# Minibinder substitutions against an oak pentatricopeptide repeat protein

The target is a pentatricopeptide repeat-containing protein from Quercus.

Target sequence: MEKKGYQPDAITCGTLLNFLCKIGETGVAIRLLRKLEKENFELNVVLYNTVIDSLCKDRLVNDALNLLSEMMSKGIQPDLVTYNSLVQGLCNFGRGREAATLLNEMEQRKVMPDVQTFNILVDTLCKEGRLTEAKEVFRVMI

Starting binder sequence: DEFSRLLEEFIQAVPGGGNDEVFAEFEERLERLLARLENDDDDDDDDDDDDDLRRSVRVMLKMMRIYREVKSQ

Predicted structure:
């Protein structure tokens, strides 16, 4: 029995959640996500990533960090997309120390940074005028 | 593929504001689509695409009902 492709539930839920986030209804998307959990829908990392990414872009990084904690408490493991969105959000809004803390958690959980992760760091350090540190991150990336 | 077209029409219609009517029409059209899919399904032995389509429509309808509950709160 091949386990077919994707669950239709997850794709359909993700489509609506992503749409709500794009039209500025991110608060409704969060409440809908939580209601879906209570209705025993199968939630996955992709659904959480959709809302987390939107929250980070809307300057609601604290709410995004809360969702990170919620997904872990439900046994849904954050992945590289999860961490890249959060690191980008923290860095975009001047919270670089928290981004560094999250990168350490990422490593402890054996989620390995990729080129995008390093590009976020280098870009942030350059914008902050920390060119020596940006050069060191770039050198380590090689 | 009627579901995909309905979804695209809904997505394009919502950004104009006045969204309650657009959401209600989308839900009503989904209900009619589901009814037609269930009526055609007397002898469904192996058509996974039709089963997946019916499930997708049912899930979207349930999400629309939950959305209305969340908005009304």
């Amino acid at each position: 029995m091949e386990k077919k492709g994707y669950q239709p539930d997850a794709i359909t839920c993700g489509t609506l959640l992503n749409f709500l986030c794009k039209i500025g209804e991110t608060g409704v998307a969060i409440r809908l996500l939580r209601k879906l959990e209570k209705e025993n829908f199968e939630l996955n990392v992709v659904l959480y990533n959709t809302v987390i990414d939107s929250l980070c872009k809307d300057r609601l990084v604290n709410d995004a960090l809360n969702l990170l904690s919620e997904m872990m408490s439900k046994g849904i493991q954050p992945d590289l997309v999860t961490y890249n969105s959060l690191v980008q959000g923290l860095c975009n809004f001047g919270r670089g120390r928290e981004a560094a803390t999250l990168l350490n958690e990422m490593e402890q959980r054996k989620v390995m940074p990729d080129v995008q992760t390093f590009n976020i760091l280098v870009d942030t350090l350059c914008k902050e005028g920390r060119l020596t540190e940006a050069k060191e991150v770039f050198r380590v990336m090689i | 593929d009627e579901f995909s077209r309905l979804l695209e029409e809904f997505i394009q219609a919502v950004p104009g504001g006045g969204n309650d009517e657009v959401f209600a029409e989308f839900e009503e059209r989904l209900e009619r689509l589901l009814a037609r899919l269930e009526n055609d399904d007397d002898d469904d032995d192996d058509d996974d695409d039709d089963d997946d389509l019916r499930r997708s429509v049912r899930v979207m309808l349930k999400m629309m009902r939950i959305y209305r509950e969340v908005k009304s709160q």

All structures and outcomes here come from a prediction model, and real binding may differ.

## Helix 1 and the start of helix 3

The first mutant has methionine in place of the binder's Val14, which rests against the target's Phe19. It ranks worse than the starting design, and the model cannot place it with confidence. A long, flexible side chain may suit this spot less well than compact valine.

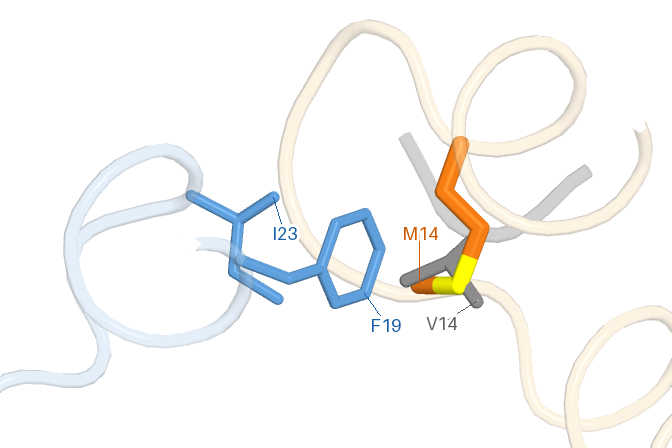
Methionine in place of Val14 near the target's Phe19 and Ile23, with the old side chain gray, the new one orange and target residues blue. Each close-up shows one of several predicted models, with close polar atoms joined by dashes; the discussion ignores those that don't recur across predictions.

The next puts tyrosine in place of Phe10, also against the target's Phe19, and glutamate in place of Asp52, which grazes the target's Pro8. This pair ranks worse, with no reliable pose. Burying a hydroxyl could be costly, but the two effects cannot be separated.

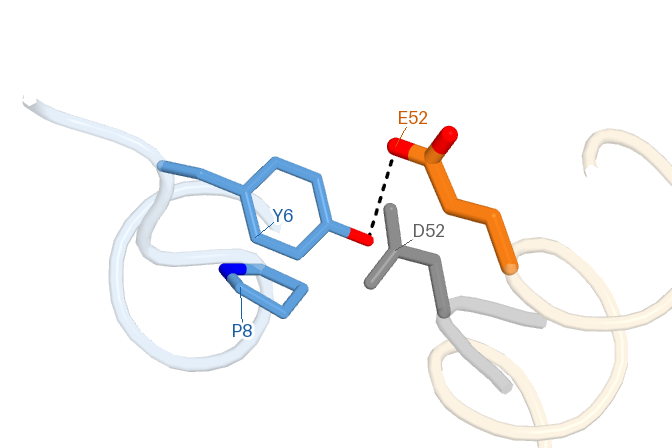
Glutamate in place of Asp52, with the target's Tyr6 and Pro8.

Phenylalanine goes in place of Ser56, a helix 3 residue in light contact with the target's Pro8 and Thr12. The ranking is far worse and the placement uncertain. There is probably too little room for a ring here.

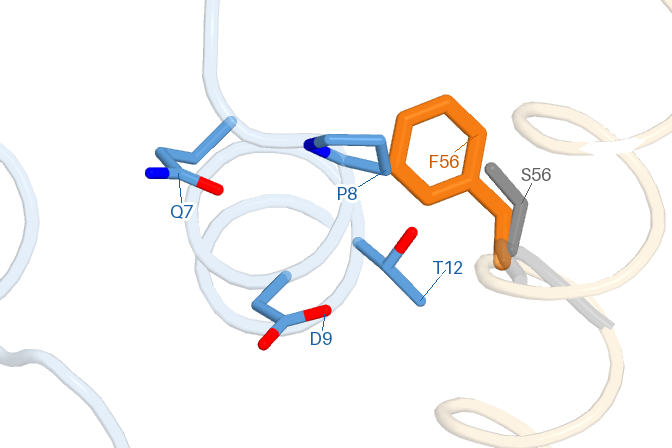
Phenylalanine in place of Ser56, laid onto the earlier pose beside the target's Pro8, Asp9 and Thr12.

Asparagine in place of Leu7, which just reaches the target's Thr15, is combined with glutamate in place of Asp52, near the target's Pro8. The mutant ranks far worse and finds no dependable pose. Losing a hydrophobic side chain at position 7 may matter, though both mutants with Glu52 fare badly.

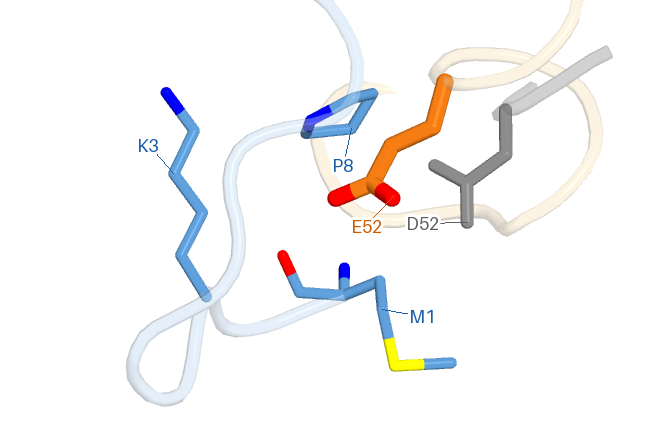
Glutamate in place of Asp52, with the target's Met1, Lys3 and Pro8.

Another mutant has only phenylalanine in place of Leu7, the residue that brushes the target's Thr15. It ranks far better and becomes the working design. Phe7 sits firmly against Thr15, suggesting that the larger hydrophobic group fills space leucine leaves open. The gain comes despite the loss of a backbone hydrogen bond between the binder's Val70 and the target's Arg31.

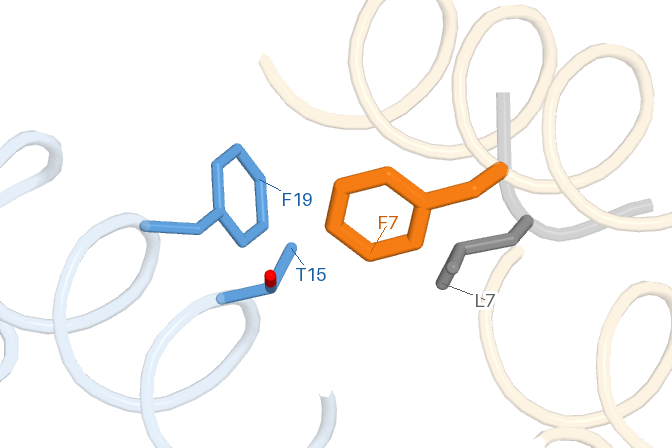
Phenylalanine in place of Leu7, with the target's Thr15 and Phe19.

Glycine in place of Pro15 comes with methionine in place of Arg54; neither original residue keeps steady contact with the target. The result ranks better, and both substitutions enter the working design. Gly15 lightly meets the target's Phe19 and Ile23, while Met54 stays off the interface. The pose shifts: the binder's Phe7 reaches the target's Thr12, and its Phe10 and Ile11 reach Leu16. Phe10 leaves the target's Phe19, and the binder's Arg55 loses its salt bridge to the target's Asp9. Removing a rigid proline may let helix 1 settle, but neither substitution is tested alone.

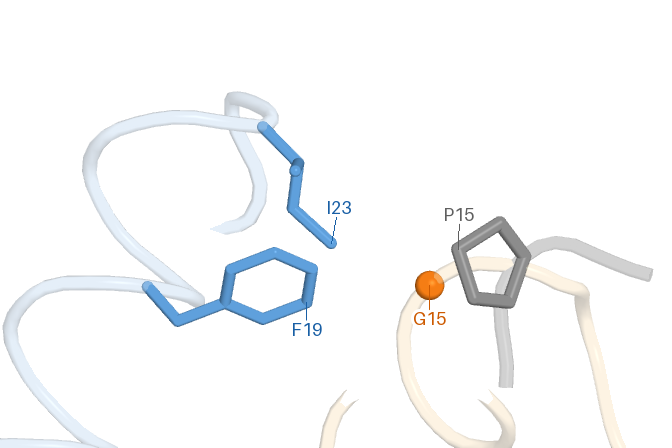
Glycine in place of Pro15 near the target's Phe19 and Ile23, with the old binder laid onto the new pose.

## Along helix 3

In the working design, Ser56 hydrogen-bonds to the target's Tyr6, and Lys62 lies against the target's Phe41 while bonding to the backbone of its Glu39. A mutant with phenylalanine in place of Ser56 and arginine in place of Lys62 ranks far worse. Its pose is unreliable. Phe56 is the likelier cause, since it does similar harm alone and cannot make serine's hydrogen bond.

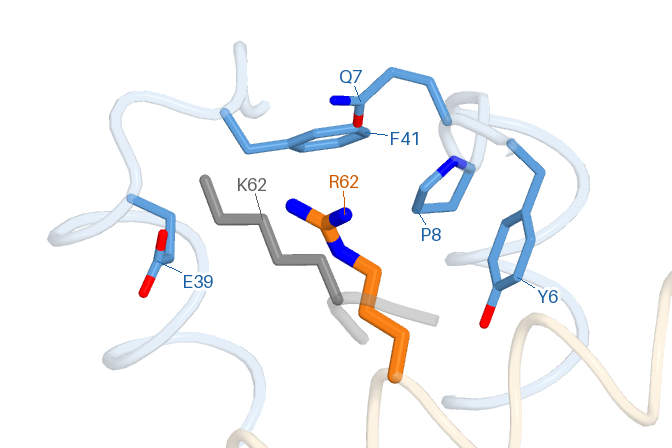
Arginine in place of Lys62, with target residues including Tyr6, Glu39 and Phe41.

Next come glutamine in place of Arg55, which leans on the target's Pro8, and tryptophan in place of Val70. That valine nestles among the target's Arg31, Leu32 and Lys35, and in this pose again has a backbone hydrogen bond to Arg31. Together they rank far worse, leaving the binder's position uncertain. Tryptophan may crowd the site, and the lost positive charge could also contribute.

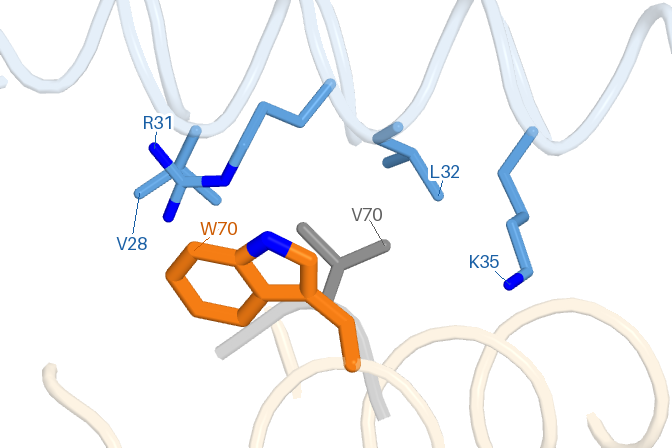
Tryptophan in place of Val70, laid onto the earlier pose among the target's Val28, Arg31, Leu32 and Lys35.

Isoleucine in place of Val59, which contacts the target's Pro8, Asp9 and Thr12, is paired with arginine in place of Glu69, the salt-bridge partner of the target's Lys35. The ranking is again far worse, without a trustworthy pose. Arginine would face a like charge, and isoleucine may overfill a snug site; either could be responsible.

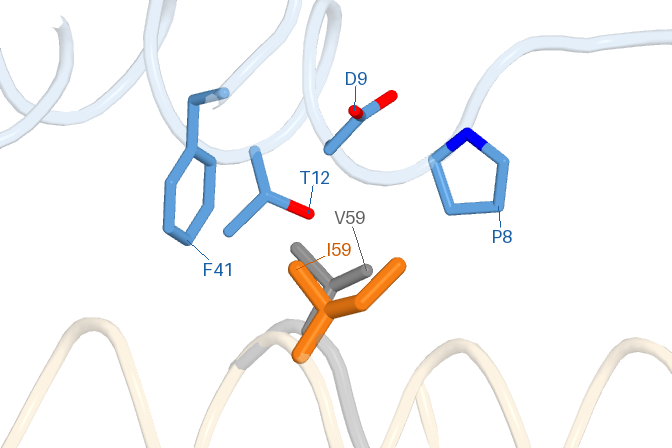
Isoleucine in place of Val59, with the target's Pro8, Asp9, Thr12 and Phe41.

Alanine goes in place of Met60, which lies against the target's Thr12, and arginine in place of Lys62, beside the target's Glu39 and Phe41. This mutant ranks better, so the working design takes both. Arg62 keeps lysine's backbone hydrogen bond and ring contact, Ala60 only skims Thr12, and the binder's Ile11 gains the target's Thr15. Less bulk at position 60 may let helix 1 approach more closely, though the credit cannot be divided.

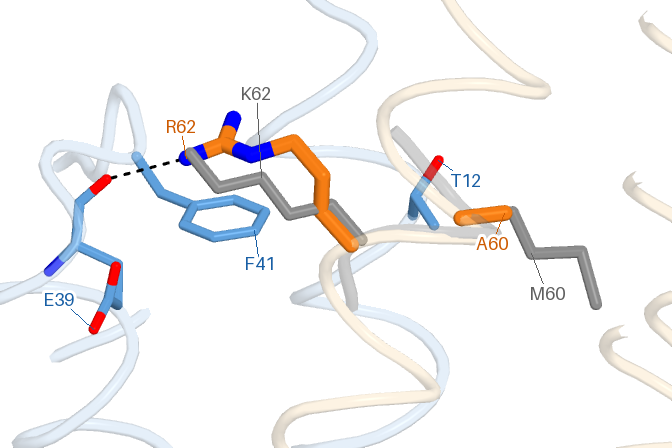
Arginine in place of Lys62 and alanine in place of Met60, with the target's Thr12, Glu39 and Phe41.

## Around the target's Leu16 and Leu32

Ile11 now touches the target's Thr15, Leu16 and Phe19, while Val22 in helix 2 has no lasting target contact. With leucine in place of Ile11 and threonine in place of Val22, the ranking is about the same, and neither is kept. Leu11 loses Thr15 but retains Leu16 and Phe19, which is apparently enough. Thr22 stays clear of the target.

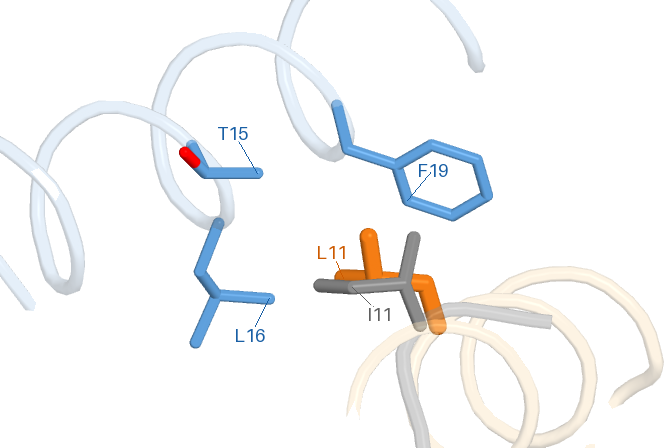
Leucine in place of Ile11, with the target's Thr15, Leu16 and Phe19.

The following mutant has isoleucine in place of Leu61, off the interface, and leucine in place of Met63, which meets the target's Thr12, Cys13, Leu16 and Phe41. It ranks about level with the working design, which stays as it is. Ile61 makes no steady target contact, and Leu63 trades Phe41 for the target's Leu32 and Leu36, seemingly an even exchange.

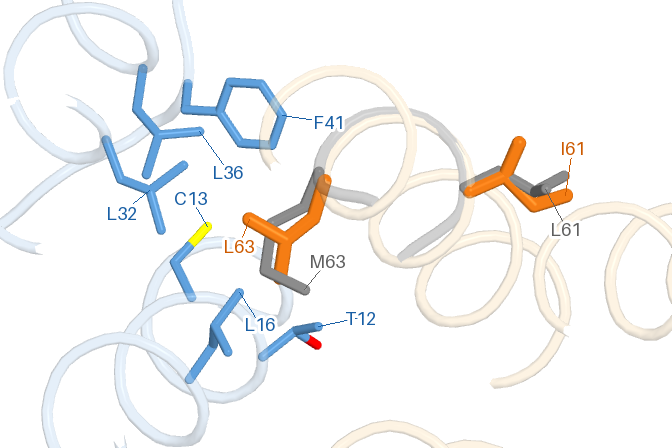
Leucine in place of Met63 and isoleucine in place of Leu61, with target residues including Leu16, Leu32, Leu36 and Phe41.

Leucine in place of Met63 is then tried alone, in that same pocket. The ranking is essentially unchanged, and methionine stays. Leu63 makes the same trade, while the binder's Tyr67 loses the target's Leu20. The pocket appears to accept either hydrophobic residue.

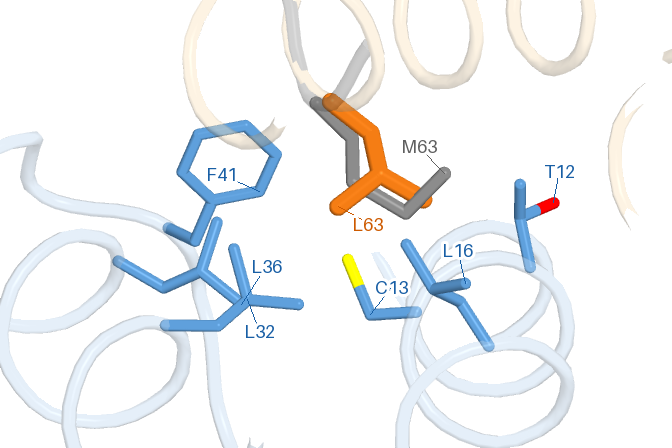
Leucine in place of Met63, with the target's Thr12, Cys13, Leu16, Leu32, Leu36 and Phe41.

Aspartate goes in place of Arg55, which now touches the target's Pro8 and forms a salt bridge with its Glu42. Valine also goes in place of Ile66, which is surrounded by the target's Leu32, Lys35, Leu36, Glu39 and Phe41. The mutant ranks far worse and cannot be placed reliably. Aspartate would repel Glu42 and valine would fill less space, so both are plausible causes.

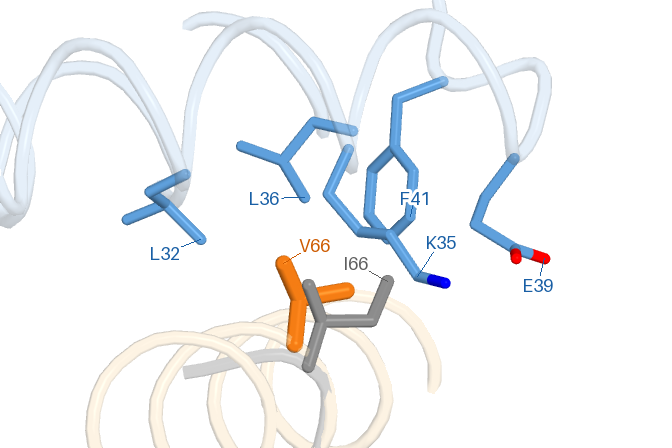
Valine in place of Ile66, laid onto the earlier pose among the target's Leu32, Lys35, Leu36, Glu39 and Phe41.

## The loop after helix 1 and the hydrophobic face

Lysine in place of Gly17, a loop residue without steady target contact, accompanies leucine in place of Met63, in the pocket by the target's Cys13 and Leu16. This combination ranks far worse. Lys17 grazes the target's Phe19, and Leu63 keeps only the target's Thr12 and Leu16. The pose moves, costing Phe7, Phe10 and Ile11 contacts and bringing the binder's Asp1 near the like-charged Asp9 of the target. Since Leu63 alone is neutral, Lys17 is the probable cause, perhaps because the loop needs glycine's flexibility.

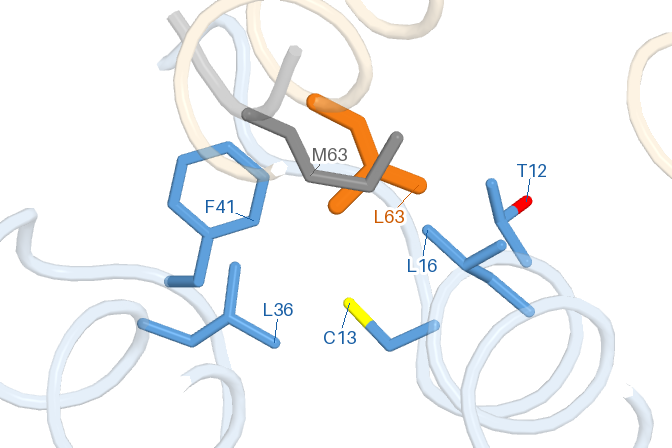
Leucine in place of Met63, with the target's Thr12, Cys13, Leu16, Leu36 and Phe41.

Glutamine goes in place of both Phe10, which rests on the target's Leu16, and Glu69, which pairs with the target's Lys35. The outcome is a far worse ranking. Gln10 has no steady target contact, Gln69 merely brushes Lys35, and in the shifted pose the binder's Phe7 and Ile11 lose contacts too. Giving up a hydrophobic anchor and a salt bridge together likely explains this, in unknown proportion.

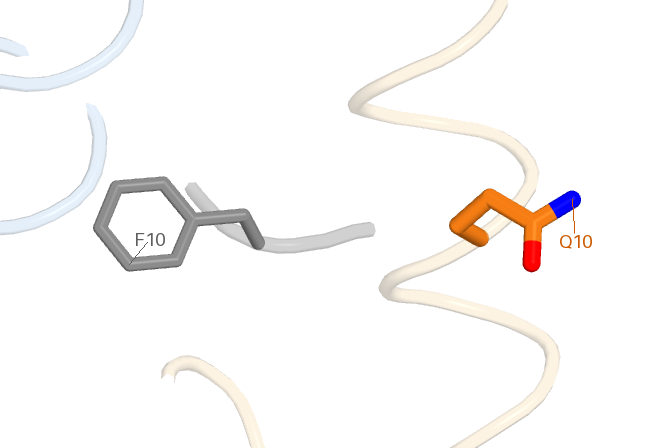
Glutamine in place of Phe10, with the old binder laid onto the new pose and no target residue close enough to draw.

Valine in place of Ile66 is tested alone, at the site spanning the target's Leu32 to Phe41. It ranks far worse. Val66 no longer reaches Phe41, and the binder's Val59, Tyr67 and Val70 lose the target's Pro8, Leu16 and Leu32, respectively. Isoleucine's extra carbon seems to help seat the whole helix.

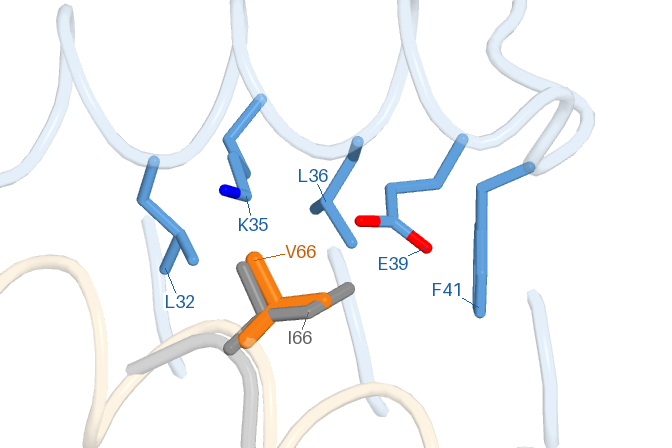
Valine in place of Ile66, with the target's Leu32, Lys35, Leu36, Glu39 and Phe41.

## The design and what the target favors

The best design carries Phe7, Gly15, Met54, Ala60 and Arg62. It ranks far better than the start, and its predicted interface is confident.

Final sequence: DEFSRLFEEFIQAVGGGGNDEVFAEFEERLERLLARLENDDDDDDDDDDDDDLMRSVRVALRMMRIYREVKSQ

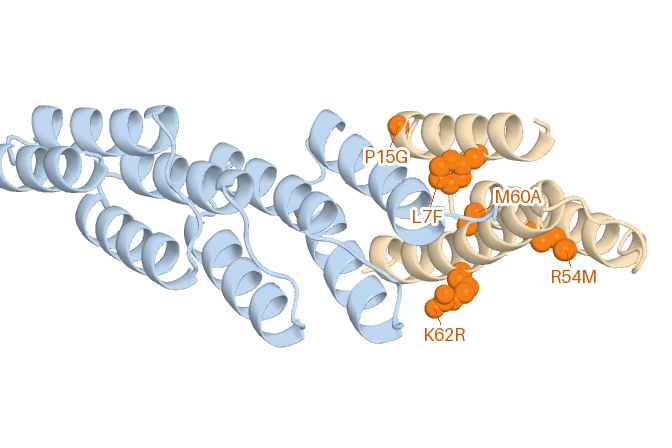
The final complex, with the target pale blue, the binder pale orange and side chains that differ from the start as orange spheres.

The predictions favor a hydrophobic face built from two binder helices. On helix 1, Phe7, Phe10, Ile11 and Val14 cover the target's Thr12, Thr15, Leu16 and Phe19, with the ring at position 7 giving the clearest gain. On helix 3, Val59, Met63, Ile66, Tyr67 and Val70 cover the patch from the target's Pro8 to its Phe41. Position 66 favors isoleucine over valine, while positions 11 and 63 tolerate leucine.

At the edges, the predictions favor keeping the binder's Arg55 opposite the target's Glu42, Glu69 opposite Lys35, a small hydrogen-bonding Ser56 by Tyr6, and a long basic residue at position 62 by Glu39 and Phe41. They argue against phenylalanine at position 56, methionine at 14 and probably lysine at 17. On the weaker evidence of paired substitutions, they also disfavor polar groups at 7 and 10, extra bulk at 59 and 70, glutamate at 52, and removing or reversing the charges at 55 and 69.